How does a protein grip a surface that offers so little to hold? The site considered here, on a putative pterin-4-alpha-carbinolamine dehydratase from Actinomycetes, is mostly helical and rich in alanine and glycine, with charged side chains scattered around them. A binder has to fit that low relief while accommodating the charges.

The target sequence: MSKRTLLTEDEIAAGLAALPDWQREGGAIRRTAETADFRTAIRVVDQVAEAAEELDHHPDIDIRWRTLTFVLSTHSAGGLTGLDLTMAARIDRSLREA

The starting binder, a 124-residue nanobody: QVKLEESGGGLVQAGGSLRLSCAASERTSDFYSMAWFRQAPGAEREFVAVIDLSGGRTYYADSVKGRFTISRDNAKVTVYLQMNNLKREDTAVYFCAVSTEGYFTILKEDYAYWGQGTQVTVSS

In silico complex, binder last:
Amino acid sequence: MSKRTLLTEDEIAAGLAALPDWQREGGAIRRTAETADFRTAIRVVDQVAEAAEELDHHPDIDIRWRTLTFVLSTHSAGGLTGLDLTMAARIDRSLREA
Amino acid sequence: QVKLEESGGGLVQAGGSLRLSCAASERTSDFYSMAWFRQAPGAEREFVAVIDLSGGRTYYADSVKGRFTISRDNAKVTVYLQMNNLKREDTAVYFCAVSTEGYFTILKEDYAYWGQGTQVTVSS
């Protein structure tokens, strides 16, 4: 199955069960997190950028001092796909390790 | 070669309990989650429950929620399915599976490794 295929509602519910810090907003998912300081926030963004390039799937990133907001969707599919969930898990890992 | 081995199946009266186990022969770095599926005679294999191998998060099919509990052994690549208040419709071969997808999935096609299955038969 293509990782760029739209997920059904049940598939999204299953995927988000392991991503409790992510909130669904229409056709996207969002997470806001604070890091210890601005330098740490930038380090997290750099790690997320590396993961995004590996997956060829990129979040919207908002940086406000040490507060990061990530938004994921698959525009070409018009909603959420397995790539969004995979990238969300990679972002969680970077935040946890920071 | 990764091998999955289920155990704990058997014959049980309705309302009873069983505990299934699934042990993986090894864990590779890409293992993300382990799940149980089941297949009744003449039916398609259907999702039952999943647990991630790092965080212990779980997700259940509606038909088993509240009655079944998936858990794992932190020291081993072993998962369990505690099945309580069993019903005749729970009769099936139960399969353990491993996914490397990086997210929870209920689709059997997304699971890379499968066990041989263990029979659960619920009688009246």

Residues are numbered sequentially along each chain, not by an antibody scheme. All structures and outcomes here come from computational prediction, not measurement. Each candidate is built on the current lead, initially the starting nanobody.

We begin in the binder's CDR3 loop with p.Tyr103Ser, replacing a ring that rests on target Gly82 and Leu85. Set against the current lead, this variant is predicted to bind far more weakly. It cannot be placed reliably on the target. Glycine leaves the helix backbone exposed, and serine is probably too small to cover it as a ring can.

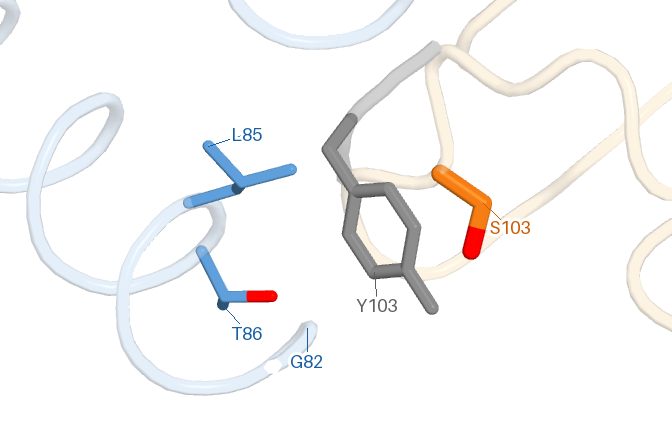
p.Tyr103Ser overlaid on the earlier pose near target Gly82, Leu85 and Thr86, with the old side chain gray, the new one orange and target residues blue. Dashes in these pictures mark polar contacts in a single prediction; the text follows the consensus of the predictions, so the two can differ.

The next candidate combines p.Tyr103Arg, at the same ring, with p.Leu107Ile, whose leucine touches target Met1 and Glu11. The predicted consequence is greatly weakened binding, and no dependable pose emerges. A flexible, charged arginine may be a poor substitute for the ring, although the two mutations cannot be separated here.

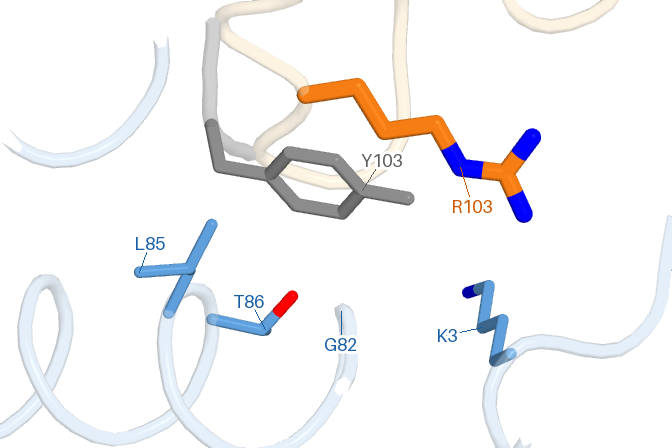
p.Tyr103Arg overlaid on the earlier pose, with target Lys3, Gly82, Leu85 and Thr86.

Further along CDR3, p.Glu109Gln removes the charge from a residue with no consistent target contact. The computed effect on binding is roughly neutral. The glutamine only grazes target Met1, suggesting that this position is too peripheral for its charge to matter much. The lead stays.

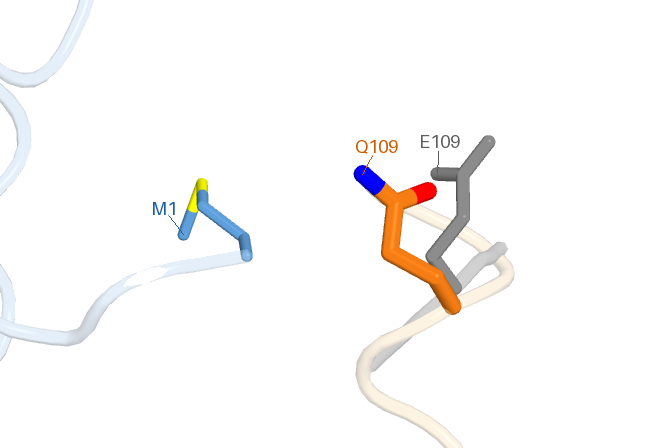
p.Glu109Gln beside target Met1.

Now take p.Ile106Tyr with p.Leu107Phe. The isoleucine lies against target Asp10 and Glu11, and the leucine against Met1 and Glu11. The predicted verdict is a severely impaired binder. Its position on the target becomes uncertain, perhaps because neighboring aromatic rings need more room than the aliphatic side chains did.

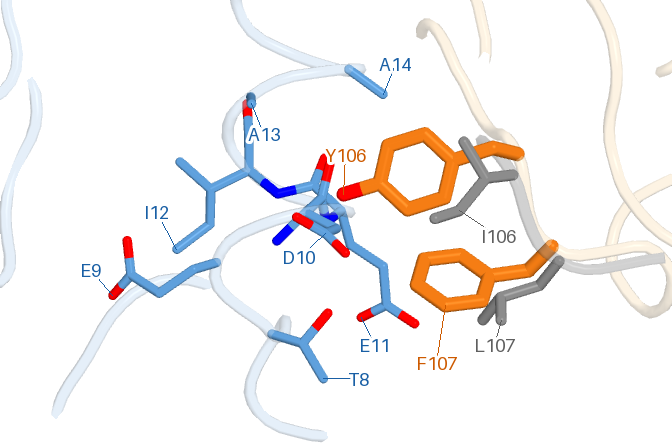
p.Ile106Tyr and p.Leu107Phe overlaid on the earlier pose, along target Thr8 to Ala14.

In CDR1, p.Tyr32Val shortens a side chain that just brushes target Ala18. This variant is expected to fall far short of the current lead, and it has no convincing pose. So faint a contact does not explain the loss; the tyrosine may help support the binder's own loops.

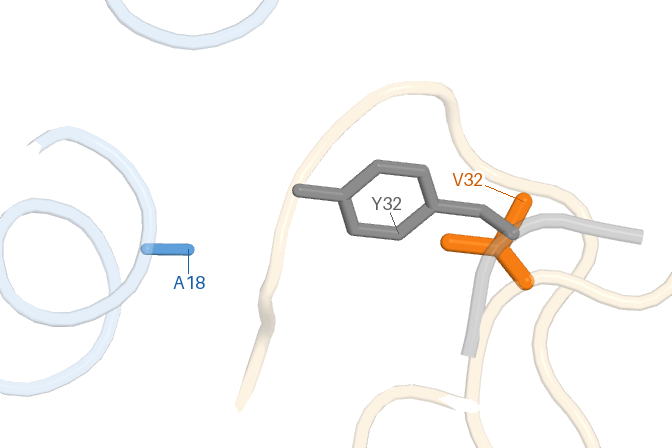
p.Tyr32Val near target Ala18.

In CDR2, p.Tyr59Met replaces a ring spread across target Ala13, Ala14 and Ala17. Compared with the current lead, the variant is modelled as a much weaker binder, with no trustworthy placement. Methionine is hydrophobic too, but it probably cannot match the broad, rigid face that tyrosine presents to these methyl groups.

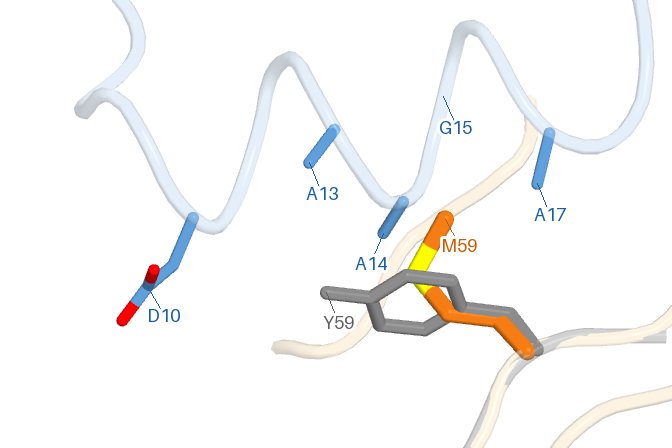
p.Tyr59Met overlaid on the earlier pose, with target Asp10, Ala13, Ala14, Gly15 and Ala17.

Back in CDR3, p.Ala112Val enlarges a residue that makes no lasting contact with the target. The predicted consequence is stronger binding. Valine makes no lasting contact either, so the interface offers no explanation, though the branched side chain might steady the loop. This candidate becomes the current lead.

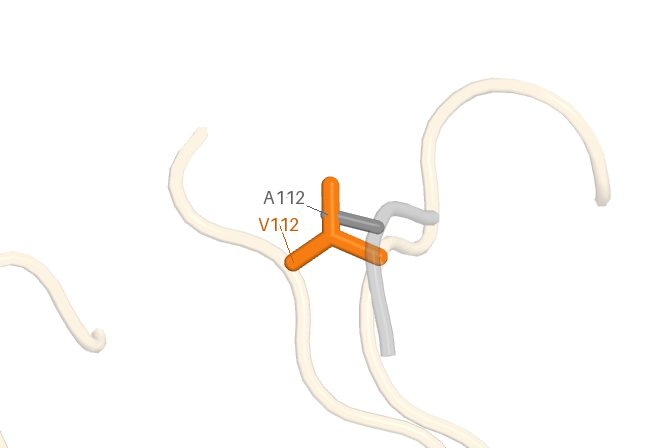
p.Ala112Val, with no target residue close enough to draw.

With p.Phe104Tyr, a hydroxyl is added to a ring that sits on target Ala14, Ala17 and Ala18. The computed effect is strongly detrimental, leaving the binding pose unresolved. Alanine side chains cannot hydrogen-bond, so the extra polar group may be hard to accommodate here.

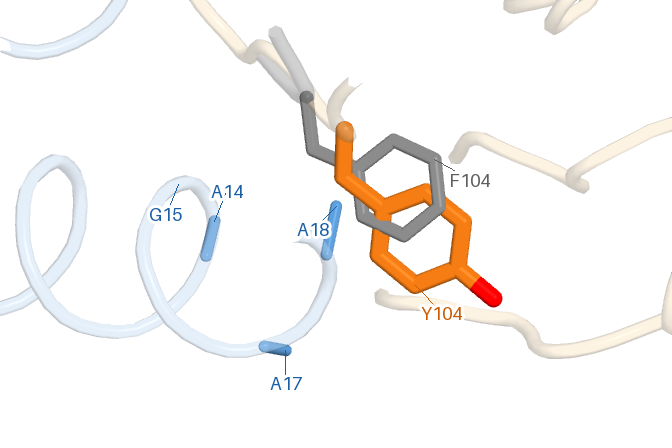
p.Phe104Tyr with target Ala14, Gly15, Ala17 and Ala18.

Another candidate pairs p.Arg57Lys and p.Tyr59Lys in CDR2. The arginine leans on target Ala18 and Pro20, while the tyrosine covers Ala13, Ala14 and Ala17. The predicted verdict is a badly impaired binder, without a reliable pose. Losing the ring could be enough, as the methionine variant suggests, so we learn little about position 57 itself.

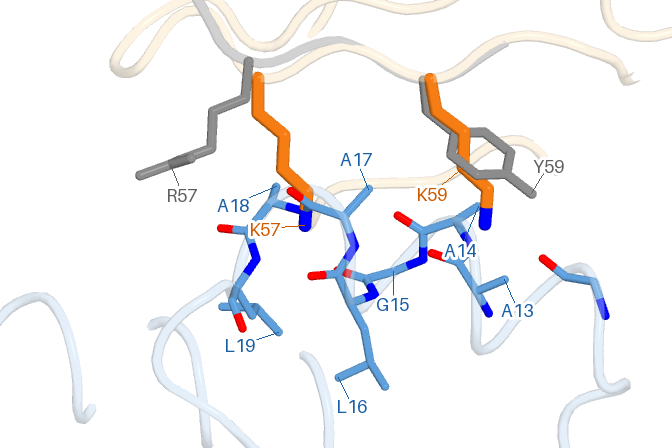
p.Arg57Lys and p.Tyr59Lys overlaid on the earlier pose, with target Asp10 and Ala13 to Leu19.

Next, p.Gly102Glu puts an acidic side chain on a CDR3 residue that only skims target Ala89. This variant is expected to surpass the current lead by a wide margin. Glu102 settles against target Thr86 and Arg90 and forms salt bridges with Arg90 and Arg93. The gain likely comes from reaching positive charges that glycine leaves unused. It becomes the current lead, carrying Val112 and Glu102.

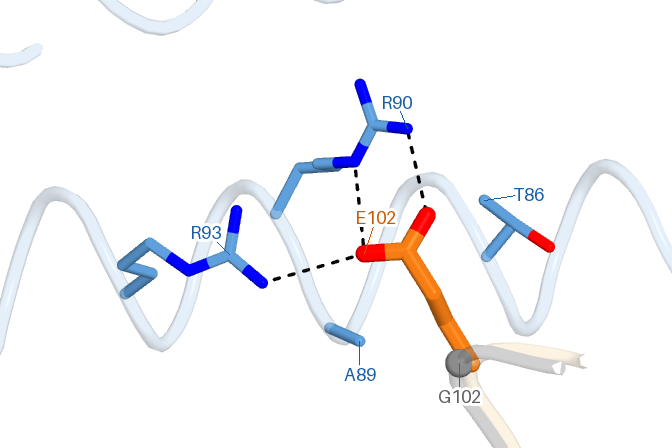
p.Gly102Glu with target Thr86, Ala89, Arg90 and Arg93.

On this background p.Phe104Tyr is tried again, with the phenylalanine now contacting target Ala18. Against the current lead, it is predicted to be a far weaker binder. The tyrosine meets target Ala14, Ala17 and Ala18, its backbone hydrogen-bonds to that of Gly15, and binder Tyr103 reaches target Thr86. However, binder Arg57 leaves target Ala18, and Glu102 loses its packing against target Thr86 and Arg90. Making room for the hydroxyl seems to unsettle other contacts.

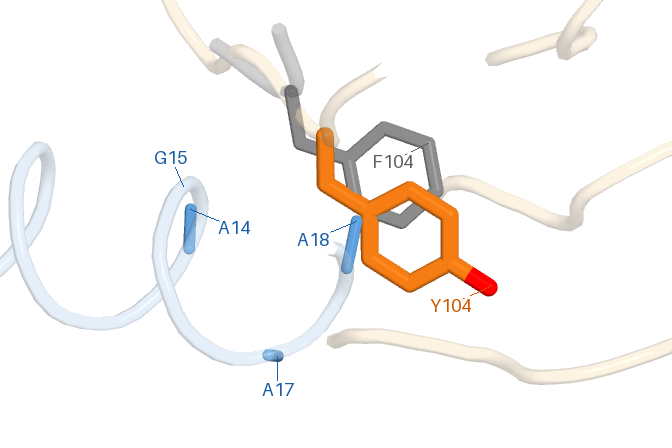
p.Phe104Tyr in the Glu102 background, with target Ala14, Gly15, Ala17 and Ala18.

Then come p.Phe104Leu and p.Ile106Val, shrinking the residue on target Ala18 and the one on Asp10 and Glu11. The predicted consequence is weakened binding. Leu104 keeps Ala18 and gains a backbone hydrogen bond to target Gly15, while Val106 holds Glu11 but loses Asp10. The shorter reach of valine is a plausible cause, though neither mutation is tested alone.

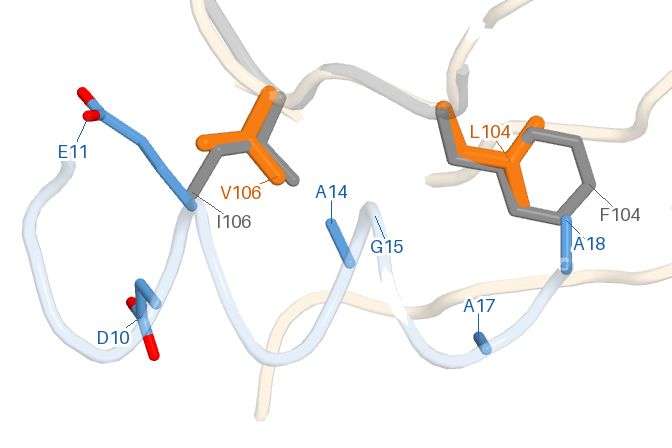
p.Phe104Leu and p.Ile106Val with target Asp10, Glu11, Ala14, Gly15, Ala17 and Ala18.

A single mutation, p.Leu107Phe, enlarges a leucine that touches target Glu11 in the current lead. Its computed effect is highly unfavorable. The ring contacts target Met1 as well as Glu11, and binder Tyr103 picks up target Thr86. Yet the same Arg57 and Glu102 packing disappears as with p.Phe104Tyr, suggesting that bulk here nudges the rest of the interface out of place.

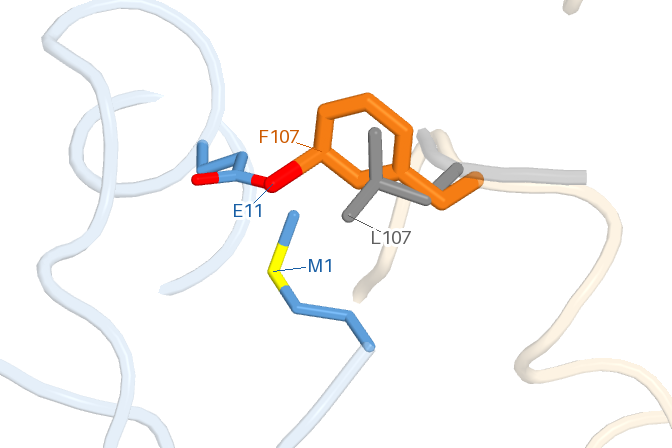
p.Leu107Phe with target Met1 and Glu11.

Consider p.Tyr59His together with p.Glu102Gln. The tyrosine covers target Ala13, Ala14 and Ala17, and the glutamate contacts Thr86 and pairs with Arg90 and Arg93. The predicted verdict is a greatly impaired binder, which finds no credible pose. Histidine is smaller and more polar than tyrosine, and glutamine cannot form salt bridges; either change could be responsible.

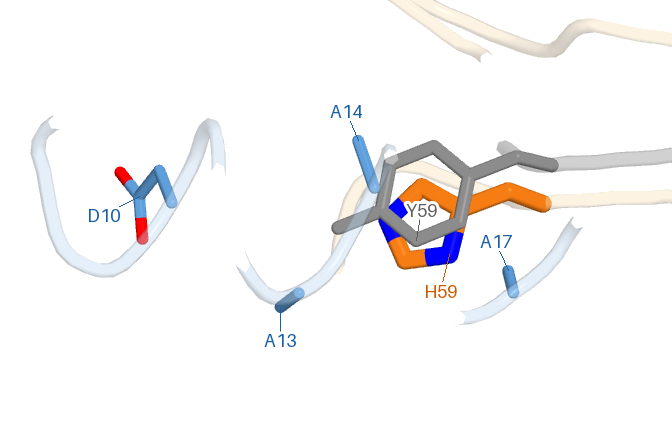
p.Tyr59His with target Asp10, Ala13, Ala14 and Ala17.

Two mutations seen earlier now meet: p.Phe104Leu, at the ring on target Ala18, and p.Leu107Ile, at the leucine on target Glu11. The variant is expected to outperform the current lead. Leu104 again touches Ala18 and makes the backbone bond to Gly15, while Ile107 reaches both Met1 and Glu11. Tyr104 and Phe107 made those contacts too, so the advantage may lie in making them with less bulk. The credit belongs to the pair, and both are carried into the new lead.

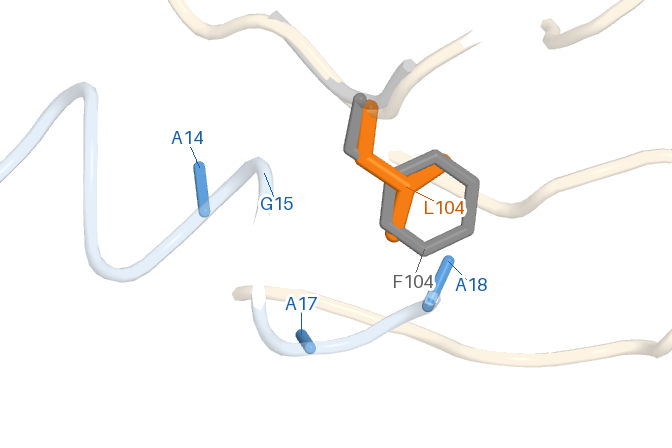
p.Phe104Leu with target Ala14, Gly15, Ala17 and Ala18.

With p.Ile106Trp, a large ring system replaces the side chain on target Asp10 and Glu11. Relative to the current lead, this is predicted to be a much weaker binder. Tryptophan contacts target Leu7, Glu11 and Leu85, and the pose shifts. Binder Glu101 trades target Lys3 for Arg90 and Thr86, and Glu102 gains a salt bridge to target Arg96, but binder Arg57 and Tyr59 lose target Pro20 and Ala13, respectively. The new contacts apparently fail to compensate for the displaced fit.

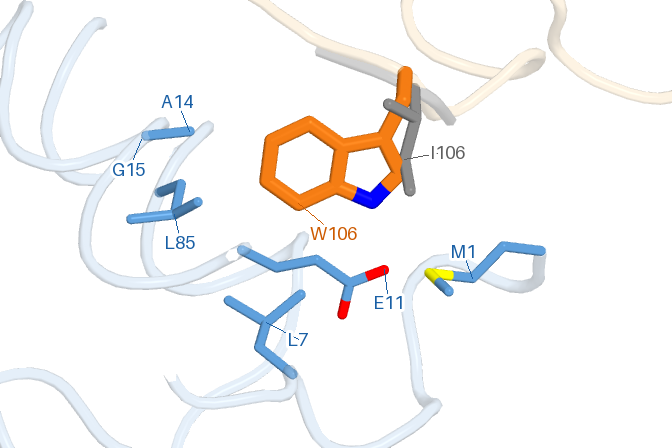
p.Ile106Trp with target Met1, Leu7, Glu11, Ala14, Gly15 and Leu85, the old binder overlaid on the new pose.

The best design overall therefore carries p.Gly102Glu, p.Phe104Leu, p.Leu107Ile and p.Ala112Val. It is predicted to bind far better than the starting nanobody, with a confidently modelled interface.

Its sequence: QVKLEESGGGLVQAGGSLRLSCAASERTSDFYSMAWFRQAPGAEREFVAVIDLSGGRTYYADSVKGRFTISRDNAKVTVYLQMNNLKREDTAVYFCAVSTEEYLTIIKEDYVYWGQGTQVTVSS

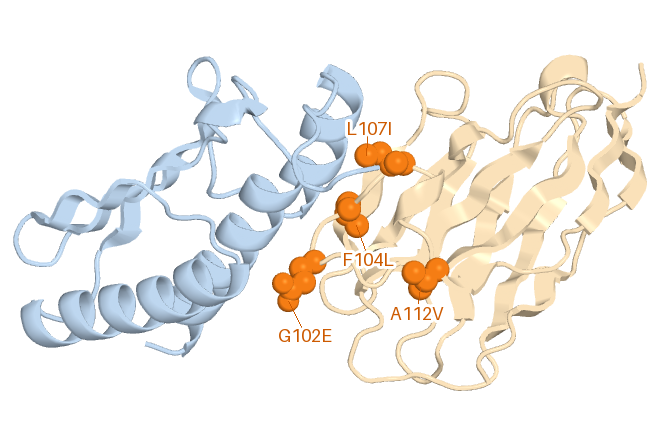
The final complex, with the target pale blue, the binder pale orange and side chains that differ from the start as orange spheres.

What does this target want? The predictions favor broad rings over its small residues: binder Tyr59 on target Ala13, Ala14 and Ala17, and binder Tyr103 on target Gly82 and Leu85. They favor an acidic residue at binder position 102, facing target Arg90 and Arg93, which gives the largest predicted gain. Binder Glu101 pairs with target Lys3, and binder Arg57 rests on target Ala18 and Pro20, though neither is tested alone.

Elsewhere in CDR3, the predictions favor medium-sized aliphatic side chains: Ile106 against target Asp10 and Glu11, and the combination of Leu104 by target Gly15 and Ala18 with Ile107 by target Met1 and Glu11. Binder Tyr32 and Val112 are also favored, despite little or no direct contact. The changes to avoid are replacing the tyrosines at 32, 59 or 103, putting tyrosine at 104, and forcing aromatic bulk into 106 or 107, where a local contact can come at the expense of the wider fit.